# Fitting a nanobody to a macro domain surface

The site on this macro domain-containing protein posed a mixed chemical problem. Nonpolar and aromatic side chains lay among lysines, acids and amides, so a binder had to cover greasy surface without stranding polar groups away from water.

Target sequence: MSRIRIEKISITDAGTDCIVNAANSELVGGSGVCGAIFNAAGWDQLQKACDAIGHCDTGSAVITPAFKLNAKYIIHAVGPVWHGGHRHEPQLLYSCYQASLKLAEENGCHSIAFPLISAGIYGYPKDQAWRKALQACNDYLEKHPDSDLDIVFAVLDPVILQMGKDELQKQMK

Starting nanobody: QVQLQESGGGLVQAGGSLRLSCAASGSISSLDFMTWYRQAPGKQREWVATMFSGGLLYYASSVEGRFTLSRDNAKNTVYLQMNSLKPEDTAVYYCNLLLPEGGYWGQGTQVTVSS

The two are predicted to dock like this:
């Protein structure tokens, strides 16, 4: 039974303790998943919370209240923009997943929902993004065997969803 | 390490008032956010109000104009003044303190508003 699930749901409906935003480093509300999260949480209050933090480096994550969003917290994870894979993008993508998982655990979360970070407008190839995302999550759970954290990937696009399910199936033992 | 204790809940008639307290004990380096949530039986947890470190206040639309946040820094305590209470305000109220080093939750205080 995998502690990692991939579900066809909007991330704003995941119902997990933490919801991960695919954030930019300036922590400004945007489009796509980021826009959906800001709208659901309340744009003004979430933006003000992000402004109070100010900045988050690529490969890192920060945490805010969830406001109107049905979660305890929003974790804002900053993945890399894809420039061909030779500017440390795989390491940065891995790092932002690890930072997010650590923040969720440290803040008493028992479940976390991710988008496929960097695979939208940031251009990270989706198959490689899935492999790195699942690698980061599996590595975290292996290194923290006492963790009770449940991990959900919330994906609406049916092609991206199936790619992820196929990759997860390959990694099941 | 911080511990939070909510108090001030109870039974009140509709239209009445209560003041909830969220008292923090232990070392507090700085406050990023202090948030009140509530949860009624069988319902999802609902955001009520947040106080930012700089004093900026936000309220859920369902409580705006009726609920007021304030704080007493000398006592490390945030207050939620609840006026014009309605039966739909019945819930367990939780405070959450989000600091740079992590978040803390209280155990909750019951508010019951009878019609």
């Amino acid at each position: 039974m995998s502690r990692i699930r991939i579900e066809k749901i909007s991330i704003t409906d995941a119902g997990t303790d933490c919801i991960v935003n695919a954030a930019n480093s300036e922590l400004v509300g945007g489009s796509g998943v980021c826009g959906a999260i800001f709208n659901a949480a309340g744009w003004d209050q979430l933006q003000k919370a992000c402004d109070a933090i100010g900045h988050c480096d690529t490969g890192s994550a920060v945490i805010t209240p969830a406001f109107k969003l049905n979660a305890k917290y929003i974790i804002h994870a900053v993945g890399p923009v894809w420039h061909g894979g030779h500017r440390h993008e795989p390491q940065l993508l891995y790092s932002c997943y690890q930072a997010s998982l650590k923040l969720a655990e440290e803040n008493g979360c028992h479940s976390i929902a991710f988008p496929l970070i960097s695979a939208g407008i940031y251009g990270y190839p989706k198959d490689q993004a899935w492999r790195k995302a699942l690698q980061a999550c599996n590595d975290y759970l292996e290194k923290h065997p006492d963790s009770d954290l449940d991990i959900v990937f919330a994906v609406l696009d049916p092609v991206i969803l199936q790619m992820g399910k196929d990759e997860l199936q390959k990694q099941m033992k | 390490q911080v511990q939070l204790q909510e108090s001030g809940g109870g039974l009140v008639q509709a239209g009445g008032s209560l003041r909830l307290s969220c008292a923090a004990s232990g070392s507090i380096s700085s406050l990023d956010f202090m948030t009140w949530y509530r949860q009624a039986p069988g319902k999802q947890r609902e955001w009520v109000a947040t106080m930012f470190s700089g004093g900026l206040l936000y309220y859920a639309s369902s409580v705006e104009g009726r609920f007021t946040l304030s704080r007493d820094n000398a006592k490390n305590t945030v207050y939620l003044q609840m006026n014009s209470l309605k039966p739909e305000d019945t819930a367990v109220y939780y405070c959450n303190l989000l600091l740079p080093e992590g978040g803390y939750w209280g155990q909750g205080t019951q508010v019951t508003v009878s019609s």

All structures and outcomes here were model predictions, and none was tested experimentally. A script chose the substitutions, building each candidate on the best design so far, called the parent. Numbering runs sequentially along each chain and follows no antibody scheme.

## 1. p.Thr35Ile and p.Gly102Ile

These substitutions made for a far worse predicted binder. In the parent, Thr35 in CDR1 only grazed target Pro65, and Gly102 in CDR3 grazed target Asn107. The candidate could not be placed reliably, so crowding by the larger isoleucines remained a guess.

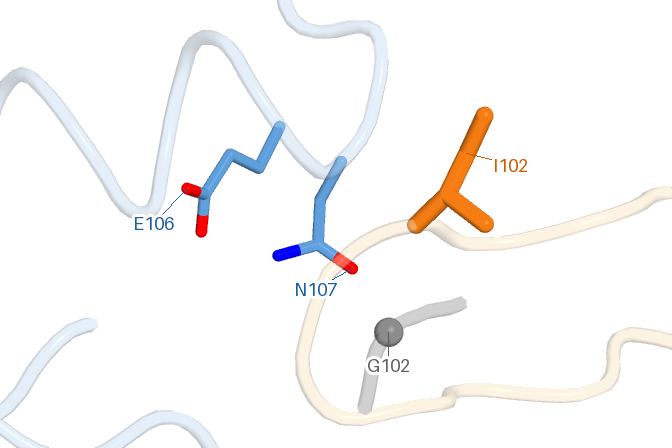
p.Gly102Ile near target Glu106 and Asn107, with the old residue gray, the new one orange and the target blue. These views use one predicted model apiece and draw its polar contacts as dashes; the description keeps to bonds found in a majority of the models.

## 2. p.Thr35Ser and p.Leu98His

In this variant, predicted recognition of the target was far poorer. Leu98 in CDR3 had nestled against target Ile63, Thr64, Pro65 and Tyr73. Polar histidine plausibly suited that largely nonpolar patch badly, but no dependable pose emerged, and Ser35 may have contributed.

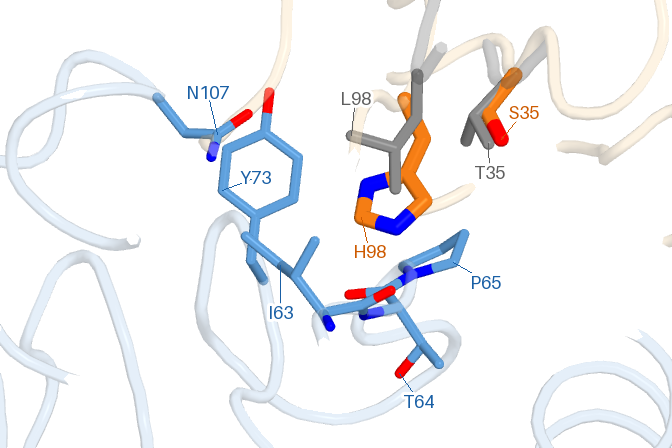
p.Leu98His and p.Thr35Ser laid onto the parent's pose, with target Ile63, Thr64, Pro65 and Tyr73.

## 3. p.Phe52Ile, p.Leu56Ser and p.Gly102Arg

This combination impaired modelled binding. In CDR2, Ile52 kept target Lys48 and Ala49 but lost Phe67, while Ser56 still met target Lys48. Arg102 only brushed the target. Elsewhere, binder Arg45 approached target Lys72, a potentially repulsive pairing, and binder Asn96 stopped resting against target Tyr73.

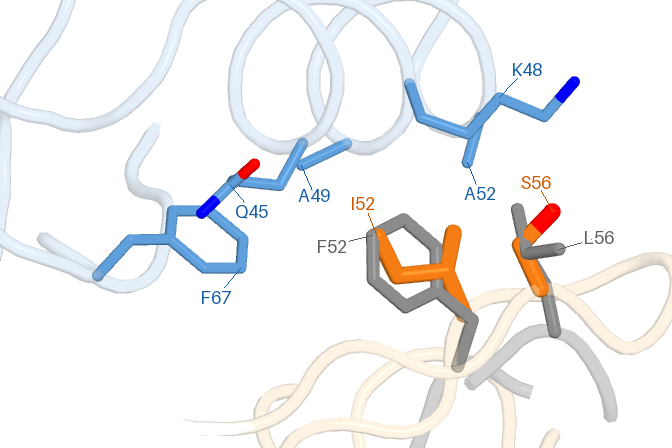
p.Phe52Ile and p.Leu56Ser near target Lys48, Ala49 and Phe67.

## 4. p.Asp32Gln, p.Phe52Ile and p.Leu98Ile

In predicted binding, this variant was greatly improved, and it became the parent. Position 32 made no lasting contact before or after. Ile52 again gave up target Phe67, and Ile98 released target Ile63 while holding Thr64, Pro65 and Tyr73. Binder Phe33 gained contact with target Thr64.

Isoleucine branches closer to the backbone than leucine and may have seated this patch better, although no substitution could be credited alone.

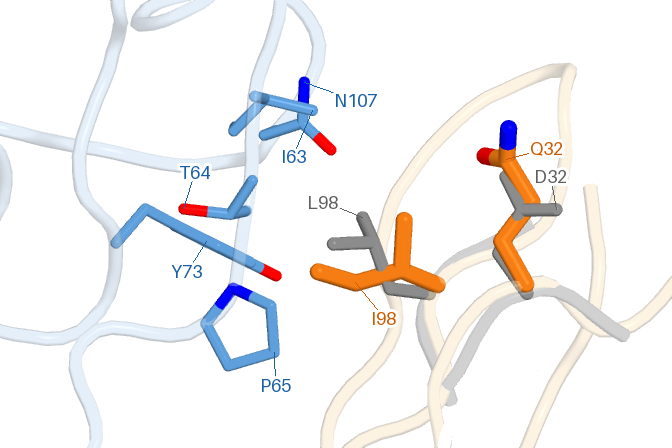
p.Leu98Ile and p.Asp32Gln, with target Ile63, Thr64, Pro65 and Tyr73.

## 5. p.Tyr58Ser and p.Gly103Asn

These substitutions appeared to weaken predicted binding severely, leaving no credible pose. Tyr58 had lain against target Asp44, Gln45 and Lys48 and hydrogen-bonded to Asp44, while the Gly103 backbone had bonded to target Asn107. Serine offered much less surface, and asparagine may have strained a backbone suited to glycine.

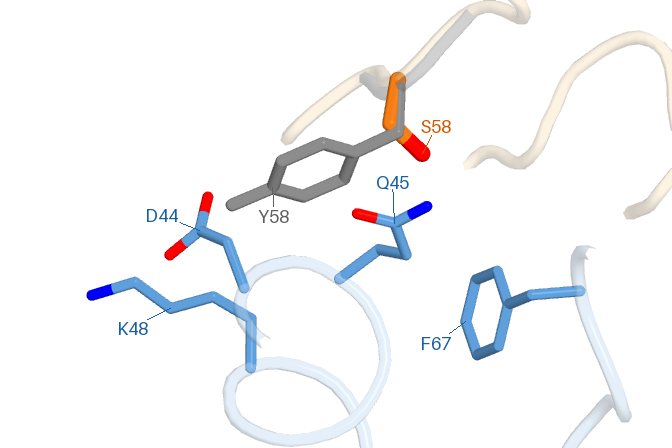
p.Tyr58Ser laid onto the parent's pose, with target Asp44, Gln45, Lys48 and Phe67.

## 6. p.Phe33Ile, p.Ile52Val and p.Asn96Val

Together, these made for an essentially unchanged predicted binder, and the parent stayed. The pose, however, differed. Ile33 left the patch around target Pro65 for Gly30, Val52 traded target Lys48 and Ala49 for Gly30 and Trp43, and Val96 lost the hydrogen bond to target Tyr73. The tie therefore said little about tolerance within the original interface.

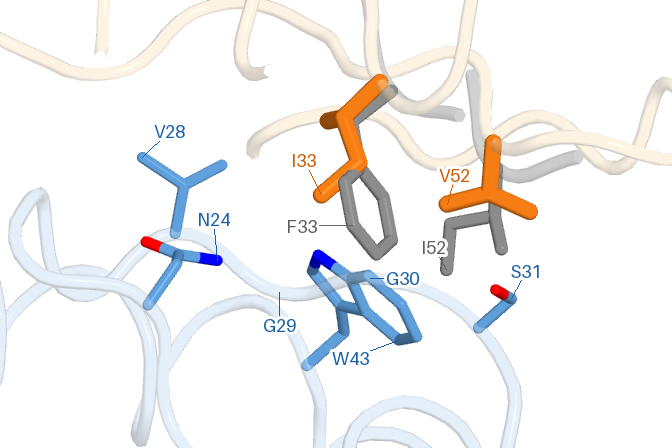
p.Phe33Ile and p.Ile52Val, with the parent laid onto the candidate's pose near target Gly30 and Trp43.

## 7. p.Ile52Leu and p.Leu56Phe

With this pair, computed recognition was poorer. Both positions kept their target partners, Lys48 and Ala49 for Leu52 and Lys48 for Phe56, yet binder Tyr58 lost its hydrogen bond and packing with target Asp44. The new shapes may have shifted how CDR2 sat.

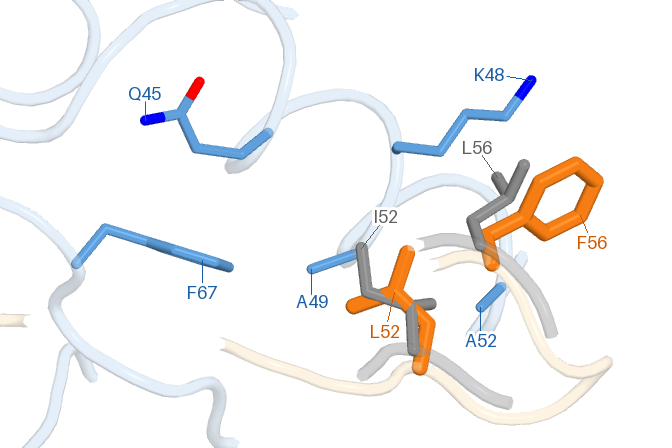
p.Ile52Leu and p.Leu56Phe near target Gln45, Lys48 and Ala49.

## 8. p.Ser53Asp, p.Tyr58Pro and p.Gly102Val

This set reduced predicted binding. Asp53 lost a faint contact with target Ala52, and Val102 remained peripheral. Pro58 held only target Gln45, through packing and a backbone hydrogen bond. Binder Trp47 and Leu57 gained contacts, but Ile52 left target Ala49 and Leu56 left target Lys48, suggesting that proline's rigid ring may have rearranged CDR2.

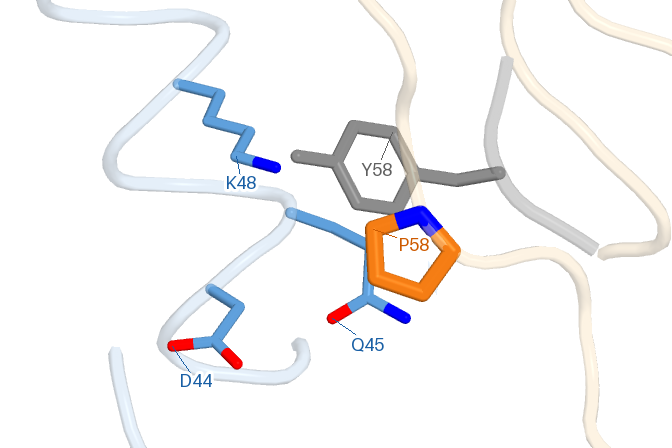
p.Tyr58Pro near target Asp44, Gln45 and Lys48.

## 9. p.Ser29Ala, p.Ile52Val and p.Leu56Gly

As a modelled binder, this variant was impaired. Position 29 had no stable contact either way. Val52 and Gly56 both lost target Lys48, and Tyr58 lost target Asp44. Lysine has a hydrocarbon stalk beneath its charge, and the shorter residues probably covered it less well.

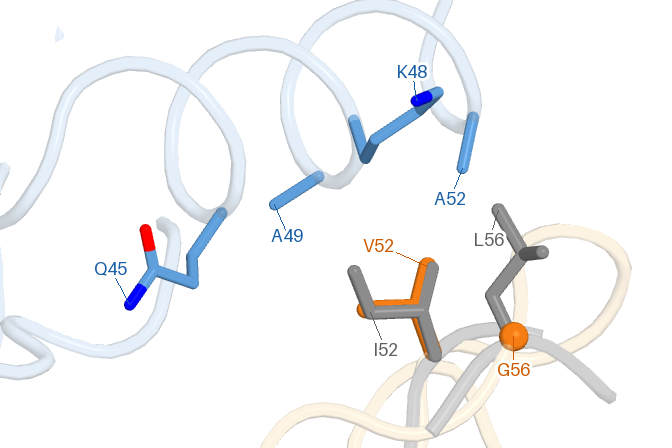
p.Ile52Val and p.Leu56Gly near target Gln45, Lys48, Ala49 and Ala52.

## 10. p.Leu56Pro and p.Gly103Arg

These substitutions appeared to impair computed binding heavily. Leu56 had leaned on target Lys48, and Gly103 had bonded to target Asn107. Adding proline and removing glycine both restrict a backbone, but without a trustworthy pose the cause stayed open.

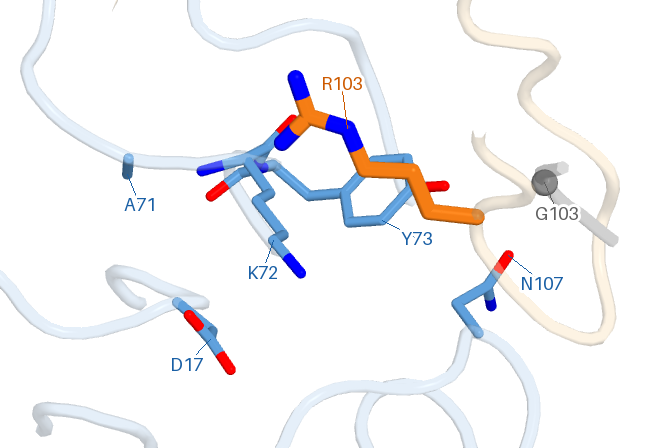
p.Gly103Arg laid onto the parent's pose, with target Lys72, Tyr73 and Asn107.

## 11. p.Tyr58Leu and p.Gly102Arg

This pair made for a better predicted binder and was carried forward in the new parent. Leu58 gave up target Asp44, kept Gln45 and Lys48, and gained Phe67, while binder Trp47 reached target Gln45. Arg102 merely skimmed target Glu106 and Asn107.

The hydrogen bond to target Asp44 was thus dispensable here. Added nonpolar contact may have outweighed it, though arginine near a glutamate could also have helped.

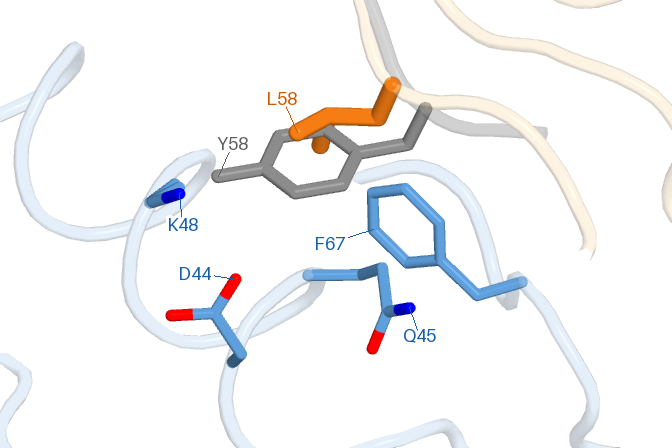
p.Tyr58Leu near target Asp44, Gln45, Lys48 and Phe67.

## 12. p.Asn96Phe and p.Arg102Val

In this variant, modelled recognition was far poorer. Phe96 touched target Tyr73 but could not supply asparagine's hydrogen bond, and Val102 lost the light contact with target Glu106. Covering a tyrosine hydroxyl while removing one of its partners could have been costly.

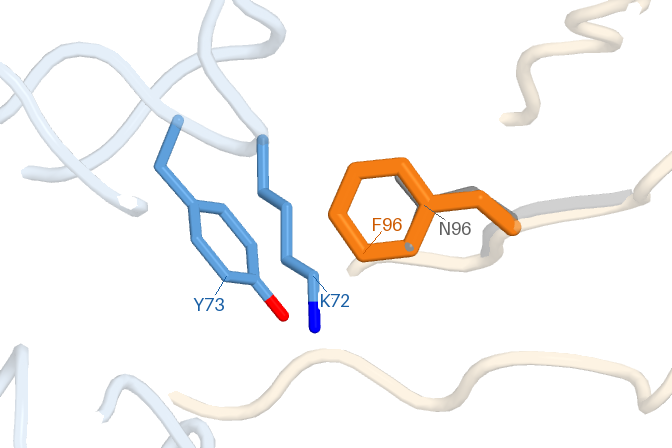
p.Asn96Phe near target Lys72 and Tyr73.

## 13. p.Thr35Trp and p.Leu58Trp

The two tryptophans sharply reduced predicted binding, and no reliable complex emerged. Thr35 had sat at the edge of target Pro65, and Leu58 against target Gln45, Lys48 and Phe67. Either site may have lacked room for an indole ring.

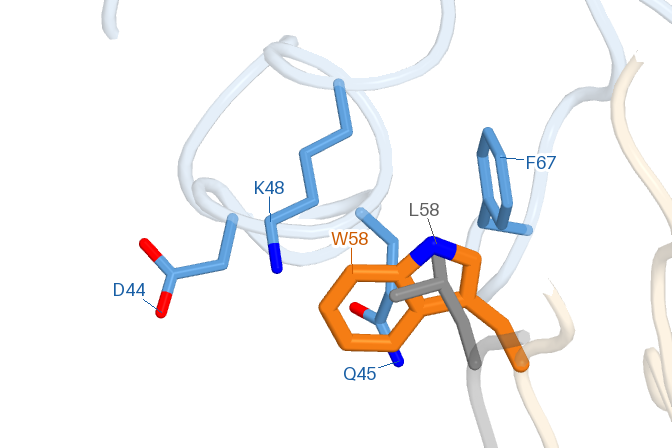
p.Leu58Trp near target Asp44, Gln45, Lys48 and Phe67.

## 14. p.Ile98Ser and p.Gly103Ala

In computed binding, this variant was severely impaired, and its placement was uncertain. Serine removed the hydrocarbon that had covered target Thr64, Pro65 and Tyr73. Alanine added a methyl group where the binder's backbone had bonded to target Asn107.

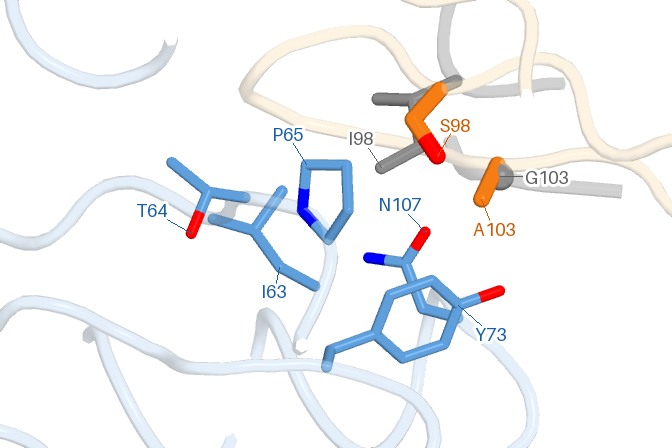
p.Ile98Ser and p.Gly103Ala, with target Thr64, Pro65, Tyr73 and Asn107.

## 15. p.Ile52Leu and p.Gly103Ala

This pair appeared to weaken predicted binding. Leu52 retained target Lys48 and Ala49, while Ala103 kept the backbone bond and added contact with target Tyr73 and Asn107, so the contacts did not explain the decline. Because the previous candidate also carried Ala103, its steeper fall pointed toward Ser98.

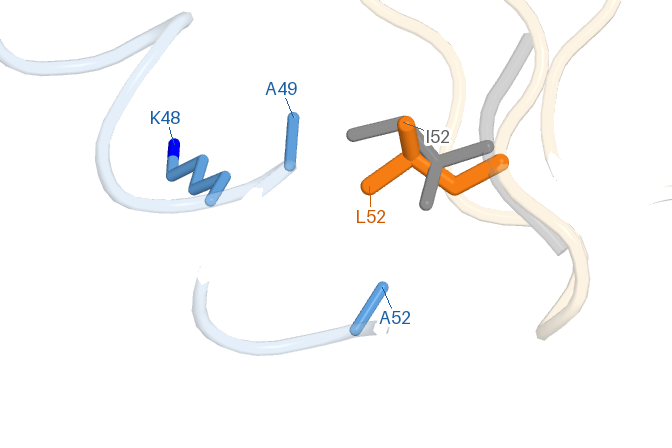
p.Ile52Leu near target Lys48, Ala49 and Ala52.

## 16. p.Phe33Thr, p.Thr35Ser and p.Ile98Val

These substitutions made for a worse modelled binder. Phe33 had spanned target Ala49, Ile53, Thr64 and Pro65, whereas Thr33 reached only Pro65. Ser35 changed little, and Val98 added target Ile63. Binder Tyr37 and Pro100 gained contacts, but target Tyr73 lost its bond to binder Asn96 and its packing with binder Trp105. The smaller residues may have let the interface slip.

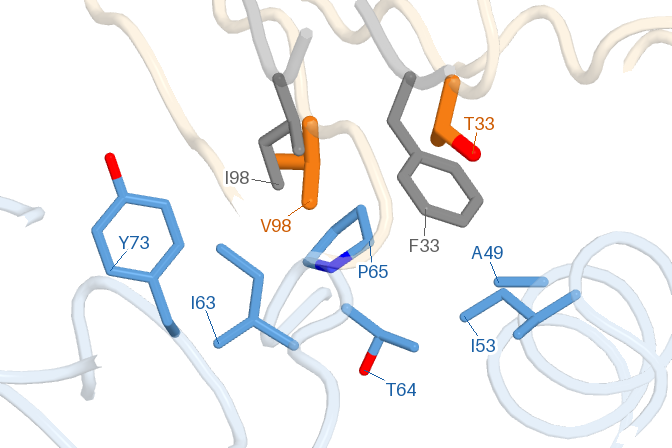
p.Ile98Val and p.Phe33Thr near target Ala49, Ile53, Ile63, Pro65 and Tyr73.

## 17. p.Phe33Met, p.Leu58Glu and p.Arg102His

In this variant, predicted recognition was far poorer. Met33 lost target Thr64, His102 made only glancing contacts, and Ile98 gained target Ile63. Glu58 formed a salt bridge with target Lys48 but no longer lay against that lysine or target Phe67. Charged groups pay to shed water, so the ion pair may not have repaid the lost packing.

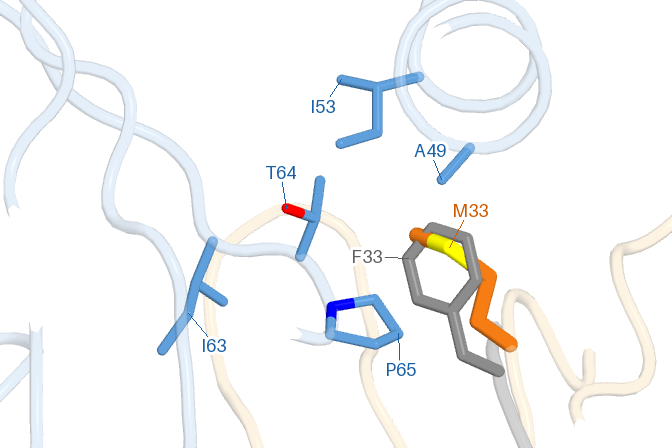
p.Phe33Met near target Ala49, Ile53, Thr64 and Pro65.

## What the target asked of a binder

The best design was candidate 11, predicted to bind far better than the start. It carried p.Asp32Gln, p.Phe52Ile, p.Tyr58Leu, p.Leu98Ile and p.Gly102Arg.

Final sequence: QVQLQESGGGLVQAGGSLRLSCAASGSISSLQFMTWYRQAPGKQREWVATMISGGLLLYASSVEGRFTLSRDNAKNTVYLQMNSLKPEDTAVYYCNLILPERGYWGQGTQVTVSS

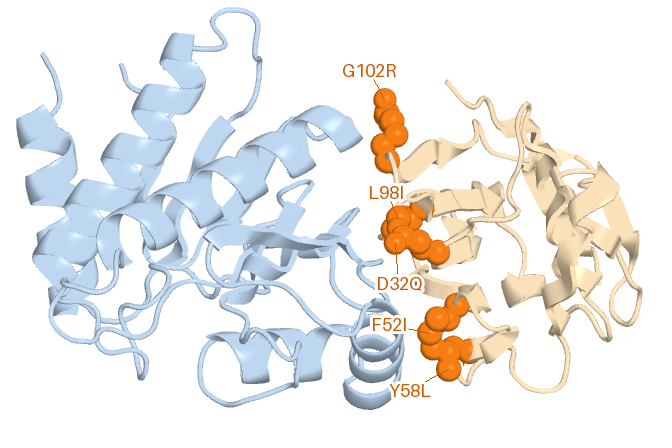
The final complex, with the target pale blue, the binder pale orange and the side chains that differ from the start as orange spheres.

The predictions favored nonpolar side chains of well-matched size and shape. Aromatic Phe33 bridged target Ala49, Ile53, Thr64 and Pro65, and branched Ile98 covered target Thr64, Pro65 and Tyr73. Aliphatic Ile52, Leu56 and Leu58 surrounded target Lys48, while binder Trp47, Thr50 and Leu58 met target Phe67.

They also favored keeping a few polar anchors. Binder Asn96 and Trp105 hydrogen-bonded to target Tyr73, the Gly103 backbone to target Asn107, and binder Arg45 to the backbone of target Ala71.

Candidates fared worse with polar residues at binder position 98, leucine at 52, phenylalanine at 96, or any tested replacement of Thr35, Leu56 or Gly103. The same held for serine, proline, tryptophan or glutamate at 58, and for threonine or methionine at 33. Because substitutions always came in groups, these were tendencies in the predictions, with no single residue's effect established.